# Substitutions in a nanobody against a CENP-V/GFA domain-containing protein

The target was a CENP-V/GFA domain-containing protein from Gammaproteobacteria.

Target sequence: MANTASCLCGKITFFVQEFMSAVAHCHCTMCRKFHGAAFSTFAEVSLNHITFTRGEALLQSYVADNNSVRKFCKCCGSSLIFESAFNRSDNTIEVALAAFDHIETIKPNAHIYVANKAPWFEITDNIPQFKHFRV

Starting nanobody, numbered sequentially along the chain: QVQLQESGGGLVQPGGSLRLSCAASGFTFSKRSMYWVRQAPEKGLEWVSTINPKGDKTYYKESVKGRFTVSRDNAKNTLYLQMNSLKPEDAAQYYCATRSLDGGGLGMIYRGQGTQVTVSS

Modelled complex:
């Protein structure tokens, strides 16, 4: 299956049947701090289309003050899942695109929260940029 | 087409209250999650609150919990936000919003024209 994913240590594995169309680079301060990176890259997935095949119980949650939830492997720290209030009410989640072994046809289609972009990183692609939410 | 019209904004003193309304049309309101978002001058859109289609699950930004209450009346296609104990940092243009059910999702929202909330002594 082209859409199989794992954490760094391999103890958590899952697959996604079908991605929704939204795939974004998020430059918000929380994403930069949580991931130690210039941005995060996540794709939205219907809960009906994700299946954990190994180690789901090893997911640890961090809950932010805006009620967003970031889930990571408690063994290796790999960030895998993001859930916002939008996601929970719409029965969707966001999955880290970098956790997938072979994703050749799914490409980011937005930069969001560019108002918080790291000053040491320059966006050089032509993907649409949004200061905050995609609108 | 989705149409959303906010009302009920105004000028209040700190500690005051306002009740915002949002009239919805052009979609099946009772089957859509609804959101309140806000934008202060020279700042970006900020999520404030979510309510699920049935209205029995509500979610709030931490800084407004206990002060704001979101509700909906599915028979009238209307979304509400009761704002109590208003603070200067709550001053913003407030929008009601919904997302596409077709899963175009991450970052895509539909919103109205907004209603202004001003908090000053």
């Amino acid at each position: 299956m082209a859409n199989t994913a794992s954490c760094l240590c391999g103890k958590i594995t899952f697959f996604v049947q079908e991605f929704m169309s939204a795939v974004a680079h998020c430059h918000c301060t929380m994403c930069r701090k949580f991931h130690g990176a210039a941005f995060s890259t996540f794709a939205e997935v219907s809960l009906n289309h994700i299946t954990f095949t190994r180690g789901e119980a090893l997911l640890q949650s961090y809950v932010a003050d805006n009620n967003s939830v970031r889930k990571f492997c408690k063994c290796c720290g790999s960030s895998l899942i993001f859930e916002s209030a939008f996601n929970r009410s719409d029965n969707t989640i966001e999955v880290a695109l970098a956790a997938f072994d072979h994703i050749e046809t799914i490409k980011p289609n937005a930069h969001i929260y560019v108002a918080n972009k790291a000053p040491w990183f320059e966006i050089t692609d032509n993907i649409p940029q949004f200061k905050h939410f995609r609108v | 087409q989705v149409q959303l019209q906010e009302s009920g904004g105004g000028l209040v003193q700190p500690g005051g209250s306002l009740r915002l309304s949002c009239a919805a049309s052009g979609f099946t309101f009772s089957k859509r999650s609804m959101y309140w978002v806000r934008q202060a001058p020279e700042k970006g859109l900020e999520w404030v609150s979510t309510i699920n289609p049935k209205g029995d699950k509500t979610y709030y930004k931490e800084s407004v919990k206990g002060r704001f209450t979101v509700s909906r009346d599915n028979a009238k296609n209307t979304l509400y936000l009761q704002m109590n104990s208003l603070k200067p940092e709550d001053a913003a243009q407030y929008y009601c919003a919904t997302r596409s059910l077709d899963g175009g999702g991450l970052g895509m929202i539909y919103r109205g024209q907004g209603t202004q909330v001003t908090v000053s002594s």

All structures and effects described here were computed, and none was measured by experiment.

## Tyr35 to Ser

The verdict on Tyr35 to Ser, in CDR1, was an improved binder by prediction. The starting nanobody could not be placed reliably on the target, whereas this candidate settled with Ser35 against target Phe86. The tyrosine may have been too bulky to leave room for that ring. The candidate became the parent, the design on which further substitutions were made.

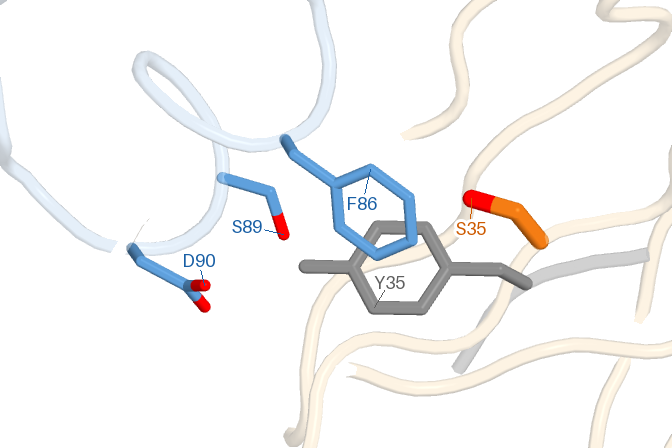
Tyr35 to Ser, with the old side chain in gray, the new one in orange, and target Phe86, Ser89 and Asp90 in blue. The close-ups each come from a single predicted structure, whose polar contacts are dashed; the text counts only contacts that most of the models share.

## Ile109 to Leu

The predicted effect of Ile109 to Leu, in CDR3, was to improve binding. Both residues lay against target Phe133 and formed a main-chain hydrogen bond with target Arg134, but leucine also reached target Val135. Branching farther from the backbone probably suited this hydrophobic patch. The substitution was kept, although binder Val37 lost contact with Phe133 and binder Arg99 lost its bonds to target Glu44 and Phe86.

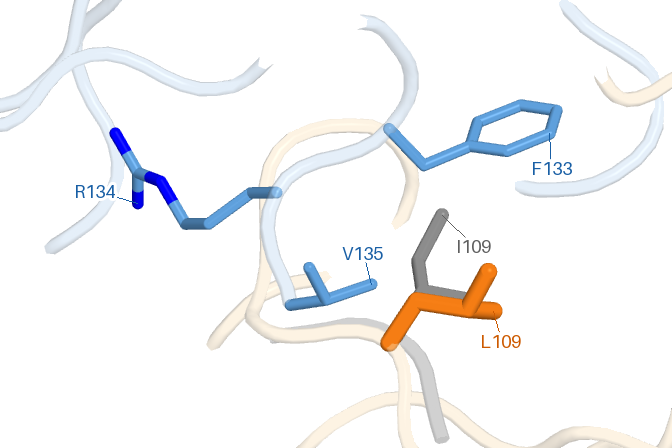
Ile109 to Leu beside target Phe133, Arg134 and Val135.

## Gly103 to Lys and Leu106 to Gly

With Gly103 to Lys and Leu106 to Gly, both in CDR3, the binder was predicted to hold the target more firmly. Lys103, like the glycine before it, only grazed the target. Position 106 gave up its packing against target Ala22, Ala24, Ala43 and Glu94, and its backbone bonded to target Ser21 and Arg134 instead of Glu44 and Arg134.

Binder Gly105 also released Glu44, while binder Arg99 gained salt bridges to target Glu44 and Asp90, and binder Glu62 met target Asp65. The loop may have rearranged in favor of charge pairing, but neither substitution could be credited alone. Both were carried forward.

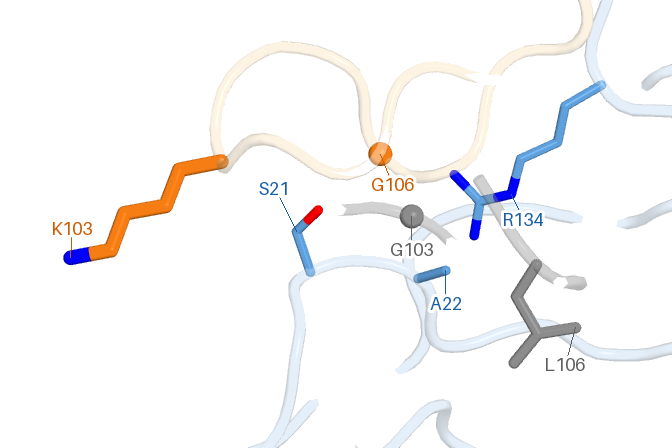
Leu106 to Gly and Gly103 to Lys near target Ser21, Ala22 and Arg134, with the old binder laid onto the new pose.

## Gly107 to Leu

For Gly107 to Leu, in CDR3, the result was much poorer predicted binding. Glycine had skimmed target Ser21, Ala22 and Arg134. Leucine pressed against Ala22, but binder Gly106 lost its bond to Ser21 and binder Leu101 left target Met20 and Asp90. A side chain here probably displaced the loop, and the parent was retained.

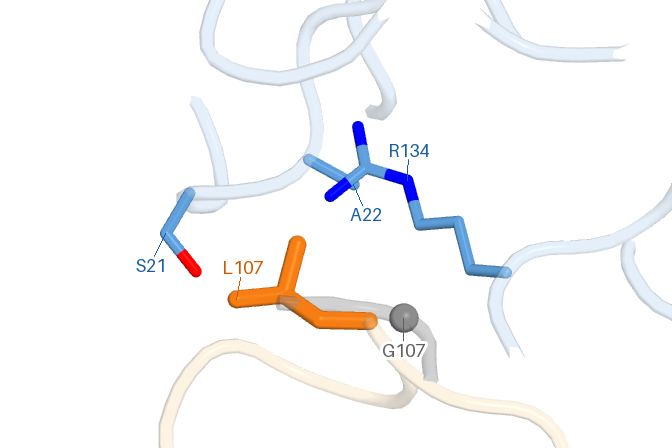
Gly107 to Leu with target Ser21, Ala22 and Arg134.

## Ser33 to Gly

When Ser33 to Gly was introduced into CDR1, predicted binding was essentially unchanged. Serine had hydrogen-bonded to target Ser89 and Asp90, which glycine merely brushed. Other contacts were traded, and gains such as binder Thr50 against target Ala85 may have offset the loss. The parent kept its serine.

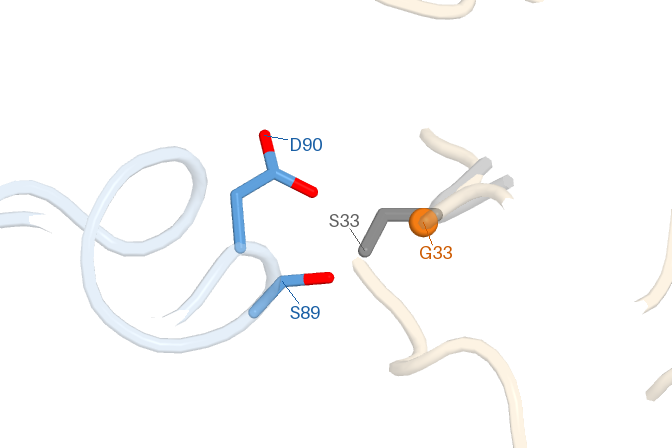
Ser33 to Gly beside target Ser89 and Asp90.

## Leu109 to Met

Leu109 to Met, in CDR3, hardly moved predicted binding. Methionine preserved the contacts with target Phe133, Arg134 and Val135 and added target Phe86, while binder Asn52 engaged target Ser89. A second flexible hydrophobic side chain evidently fitted, but the extra contacts brought no advantage, and leucine stayed.

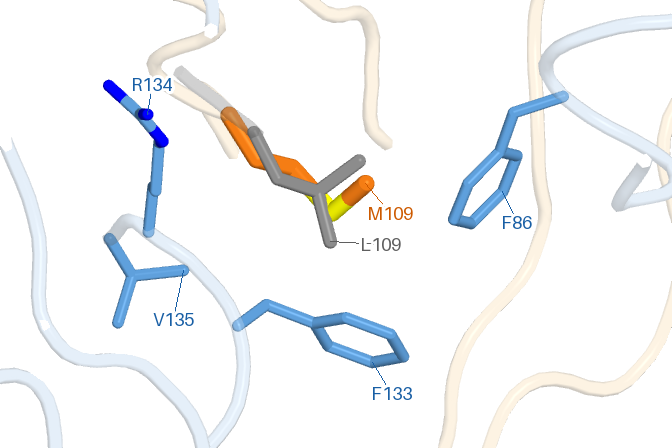
Leu109 to Met among target Phe86, Phe133, Arg134 and Val135.

## Arg99 to Met

The computed verdict on Arg99 to Met, in CDR3, was a severely impaired binder. Arginine had bridged target Glu44 and Asp90 while resting on target Phe86. With methionine, no reliable binding arrangement emerged. Methionine offers a long side chain without a charge, which suggested that pairing with the two carboxylates mattered. The candidate was dropped.

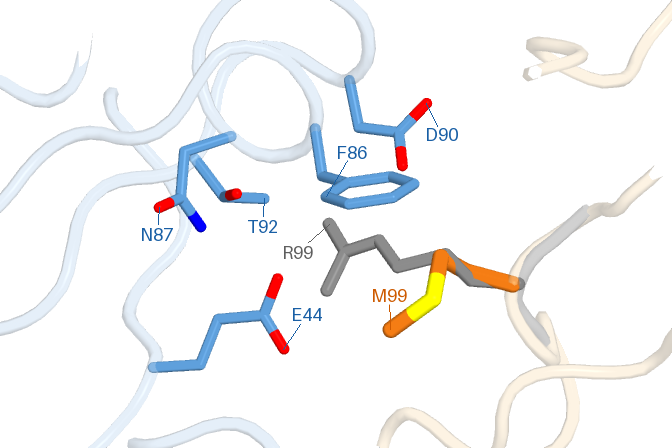
Arg99 to Met with target Glu44, Phe86, Asn87, Asp90 and Thr92.

## Leu101 to Val

Relative to the parent, Leu101 to Val in CDR3 did essentially nothing to predicted binding. The shorter side chain stayed against target Asp90 but no longer reached target Met20. New hydrogen bonds, from binder Arg99 to target Phe86 and from binder Lys103 to target Ser21, may have compensated. The parent was unchanged.

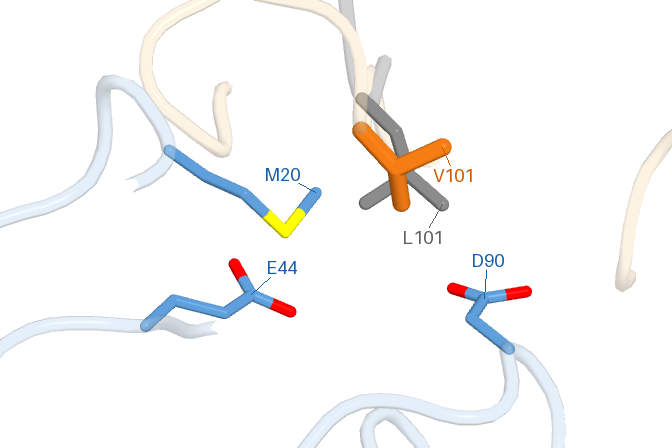
Leu101 to Val near target Met20, Glu44 and Asp90.

## Arg99 to Asn and Gly106 to Met

With Arg99 to Asn and Gly106 to Met in CDR3, the binder was expected to hold the target far less firmly. It could no longer be positioned with confidence. Asparagine is short and neutral, a poor replacement in the salt bridges to target Glu44 and Asp90, and methionine may have disturbed the backbone bonds to target Ser21 and Arg134. Their effects could not be separated, and neither was kept.

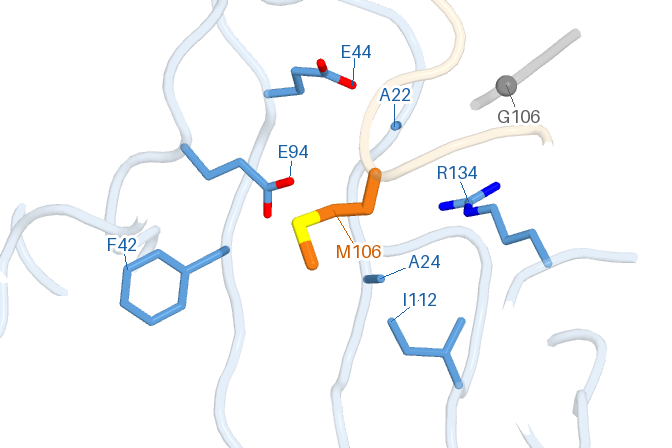
Gly106 to Met, laid onto the parent's pose, among target residues including Ala22, Glu44 and Arg134.

## Ser33 to Glu and Asp102 to Ser

Ser33 to Glu in CDR1, together with Asp102 to Ser in CDR3, gave much poorer predicted binding. The nanobody adopted a different pose. Position 33 exchanged its bonds to target Ser89 and Asp90 for target Tyr113, and position 102, formerly just touching target Ser21, bonded to target Glu94. Glutamate may have been repelled by Asp90, though it was not tested alone. The pair was discarded.

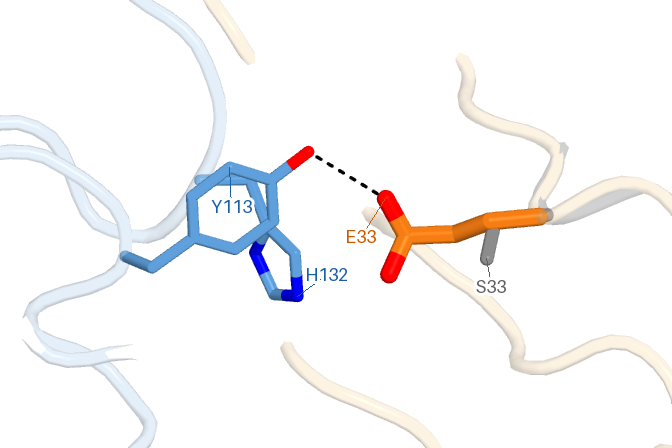
Ser33 to Glu near target Tyr113 and His132, with the old binder laid onto the new pose.

## Asn52 to His

When Asn52 to His was introduced into CDR2, predicted binding weakened greatly. Histidine lay against target Ser89, which asparagine had scarcely reached, but binder Tyr59 lost target Arg88 and binder Leu45 lost target His132. The ring may have nudged the surfaces apart, although these modest changes did not explain so large a loss. Asparagine was retained.

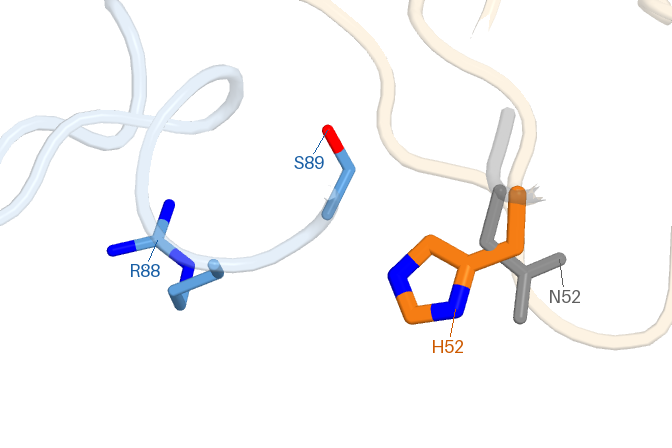
Asn52 to His beside target Arg88 and Ser89.

## Ser33 to Glu and Gly107 to Asp

Combining Ser33 to Glu in CDR1 with Gly107 to Asp in CDR3 badly impaired predicted binding. No dependable pose remained. One carboxylate replaced a hydroxyl that had bonded to target Asp90, and the other added bulk and charge where glycine had passed close to target Ala22. Either could have been responsible, and the parent stood.

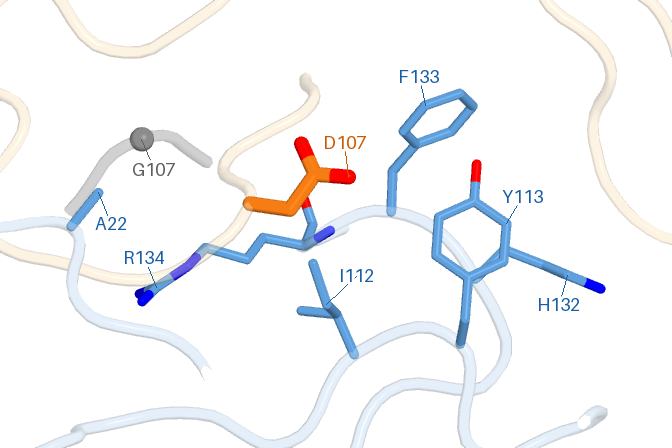
Gly107 to Asp, laid onto the parent's pose, near target residues including Ala22, Phe133 and Arg134.

## Ser35 to Ile and Leu101 to Ile

The predicted verdict on Ser35 to Ile in CDR1 with Leu101 to Ile in CDR3 was an impaired binder. Ile35 made fuller contact with target Phe86 than serine did in this parent, while Ile101 kept target Asp90 and lost target Met20. Valine had lost Met20 without penalty, so the contacts offered no clear explanation. Neither substitution was adopted.

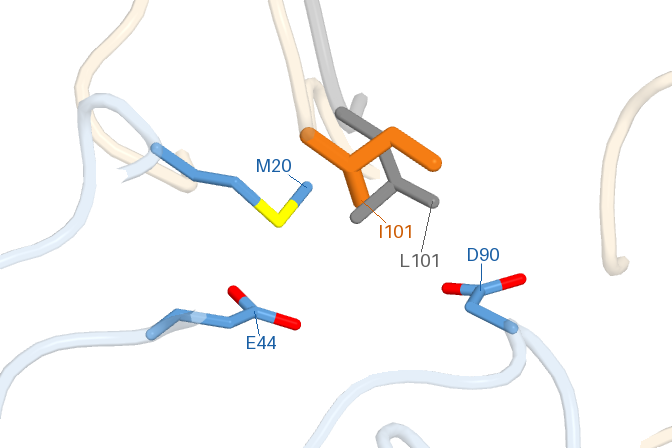
Leu101 to Ile with target Met20, Glu44 and Asp90.

## Leu109 to Ile

The effect of the CDR3 reversion Leu109 to Ile was to reduce predicted binding. Isoleucine retained all of leucine's partners and even touched target Phe86, although binder Glu62 parted from target Asp65. Leucine had now been favored in two backgrounds, suggesting that side-chain shape mattered more than the number of neighbors. It remained in the parent.

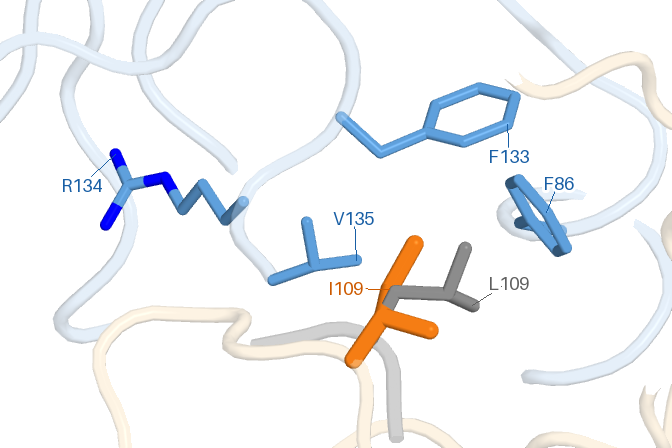
Leu109 to Ile among target Phe86, Phe133, Arg134 and Val135.

## Leu101 to Tyr

With Leu101 to Tyr in CDR3, the modelled binder held the target less firmly. Tyrosine kept target Met20 but left target Asp90 to lie against target Glu44 and hydrogen-bond with it. Glu44 already paired with binder Arg99, so the added bond may not have repaid the cost of accommodating a ring. The candidate was set aside.

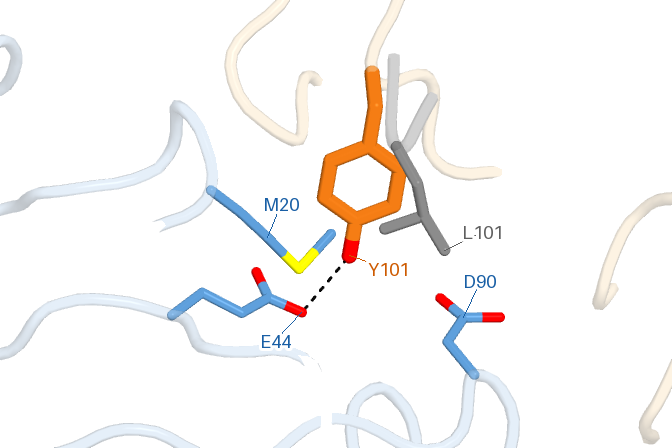
Leu101 to Tyr near target Met20, Glu44 and Asp90.

## Lys103 to Ser and Met108 to Asp

For Lys103 to Ser with Met108 to Asp, both in CDR3, the outcome was poorer predicted binding. Methionine had covered target Phe130, Arg134 and Val135. In an altered pose, Asp108 lay by target Met30 and Tyr113, and Ser103 bonded to target Ala22, Ala24 and Glu44. Aspartate plausibly suited the largely nonpolar patch less well, but its effect was not isolated. The parent was retained.

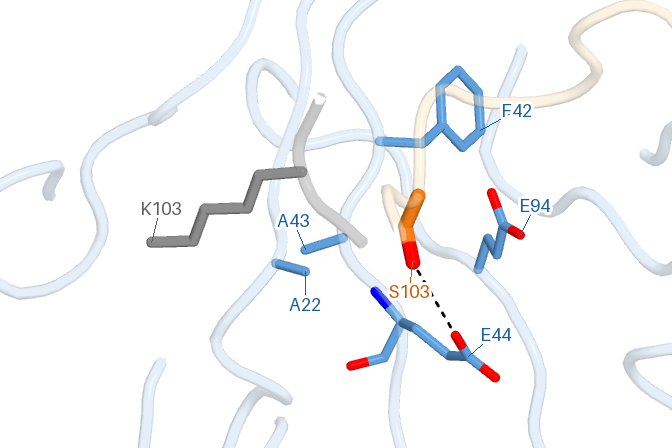
Lys103 to Ser near target Ala22, Phe42, Ala43, Glu44 and Glu94, with the old binder laid onto the new pose.

## Gly104 to Glu

When Gly104 to Glu was introduced into CDR3, predicted binding improved. Neither residue made a lasting contact with the target. Nearby, binder Asp102 gained a hydrogen bond to target Ser21 as binder Gly106 lost its own, and binder Leu101 withdrew from target Met20 and Asp90. The benefit was presumably indirect, perhaps through a change in the loop's preferred shape. This candidate became the parent.

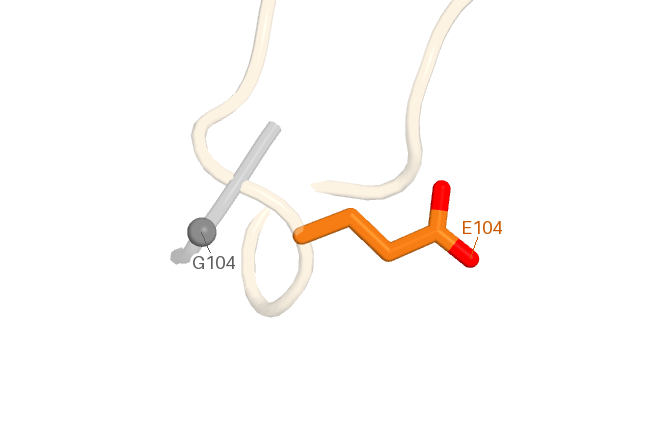
Gly104 to Glu, with no target residue close enough to be drawn.

## Leu109 to Lys

Leu109 to Lys, in CDR3, severely impaired predicted binding. Leucine had rested on target Phe133 and shared a main-chain bond with target Arg134, whereas the lysine candidate found no convincing pose. A positive charge was probably costly against an aromatic, hydrophobic patch next to an arginine. The substitution was not kept.

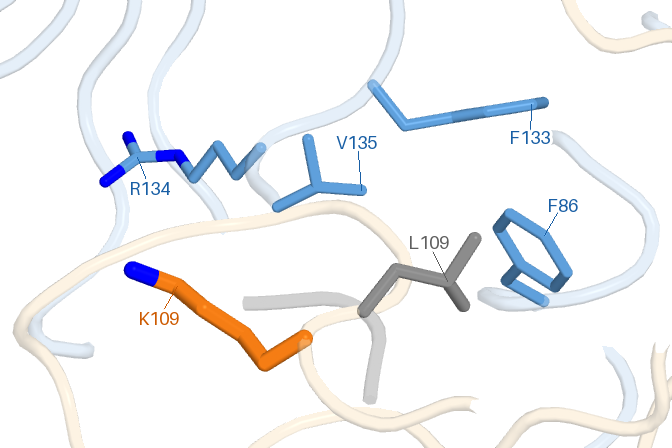
Leu109 to Lys, laid onto the parent's pose, with target Phe86, Phe133, Arg134 and Val135.

## The final design and the target's preferences

The best design combined Tyr35 to Ser, Gly103 to Lys, Gly104 to Glu, Leu106 to Gly and Ile109 to Leu. It was predicted to bind far better than the starting nanobody, through a confidently modelled interface.

Final sequence: QVQLQESGGGLVQPGGSLRLSCAASGFTFSKRSMSWVRQAPEKGLEWVSTINPKGDKTYYKESVKGRFTVSRDNAKNTLYLQMNSLKPEDAAQYYCATRSLDKEGGGMLYRGQGTQVTVSS

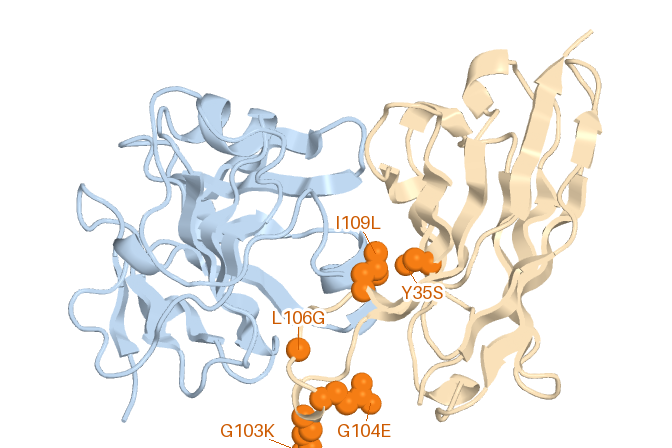
The final complex, with the target in pale blue, the binder in pale orange and the side chains that differ from the start as orange spheres.

Outside CDR3, binder Trp47 and Tyr59 lay against the target helix around Ala85, and binder Ser33 bonded to its Ser89 and Asp90. Binder Leu45 and Glu62 met target Phe133 and Asp65, respectively.

Within CDR3, the predictions favored arginine at 99 to pair with target Glu44 and Asp90, and leucine or methionine at 109 against target Phe133. Binder Met108 extended the nonpolar contact to target Phe130 and Val135, and binder Asp102 supplied hydrogen bonds to target Ser21. The preferred loop had glutamate at 104 and glycine at 107, while CDR1 did best with small residues at 33 and 35.

The predictions disfavored removing the charge at binder position 99, placing lysine or isoleucine at 109, and the aromatic rings tried at 35, 52 and 101. Acidic residues at 33, 107 and 108 also appeared best avoided, although they were tested only in paired substitutions.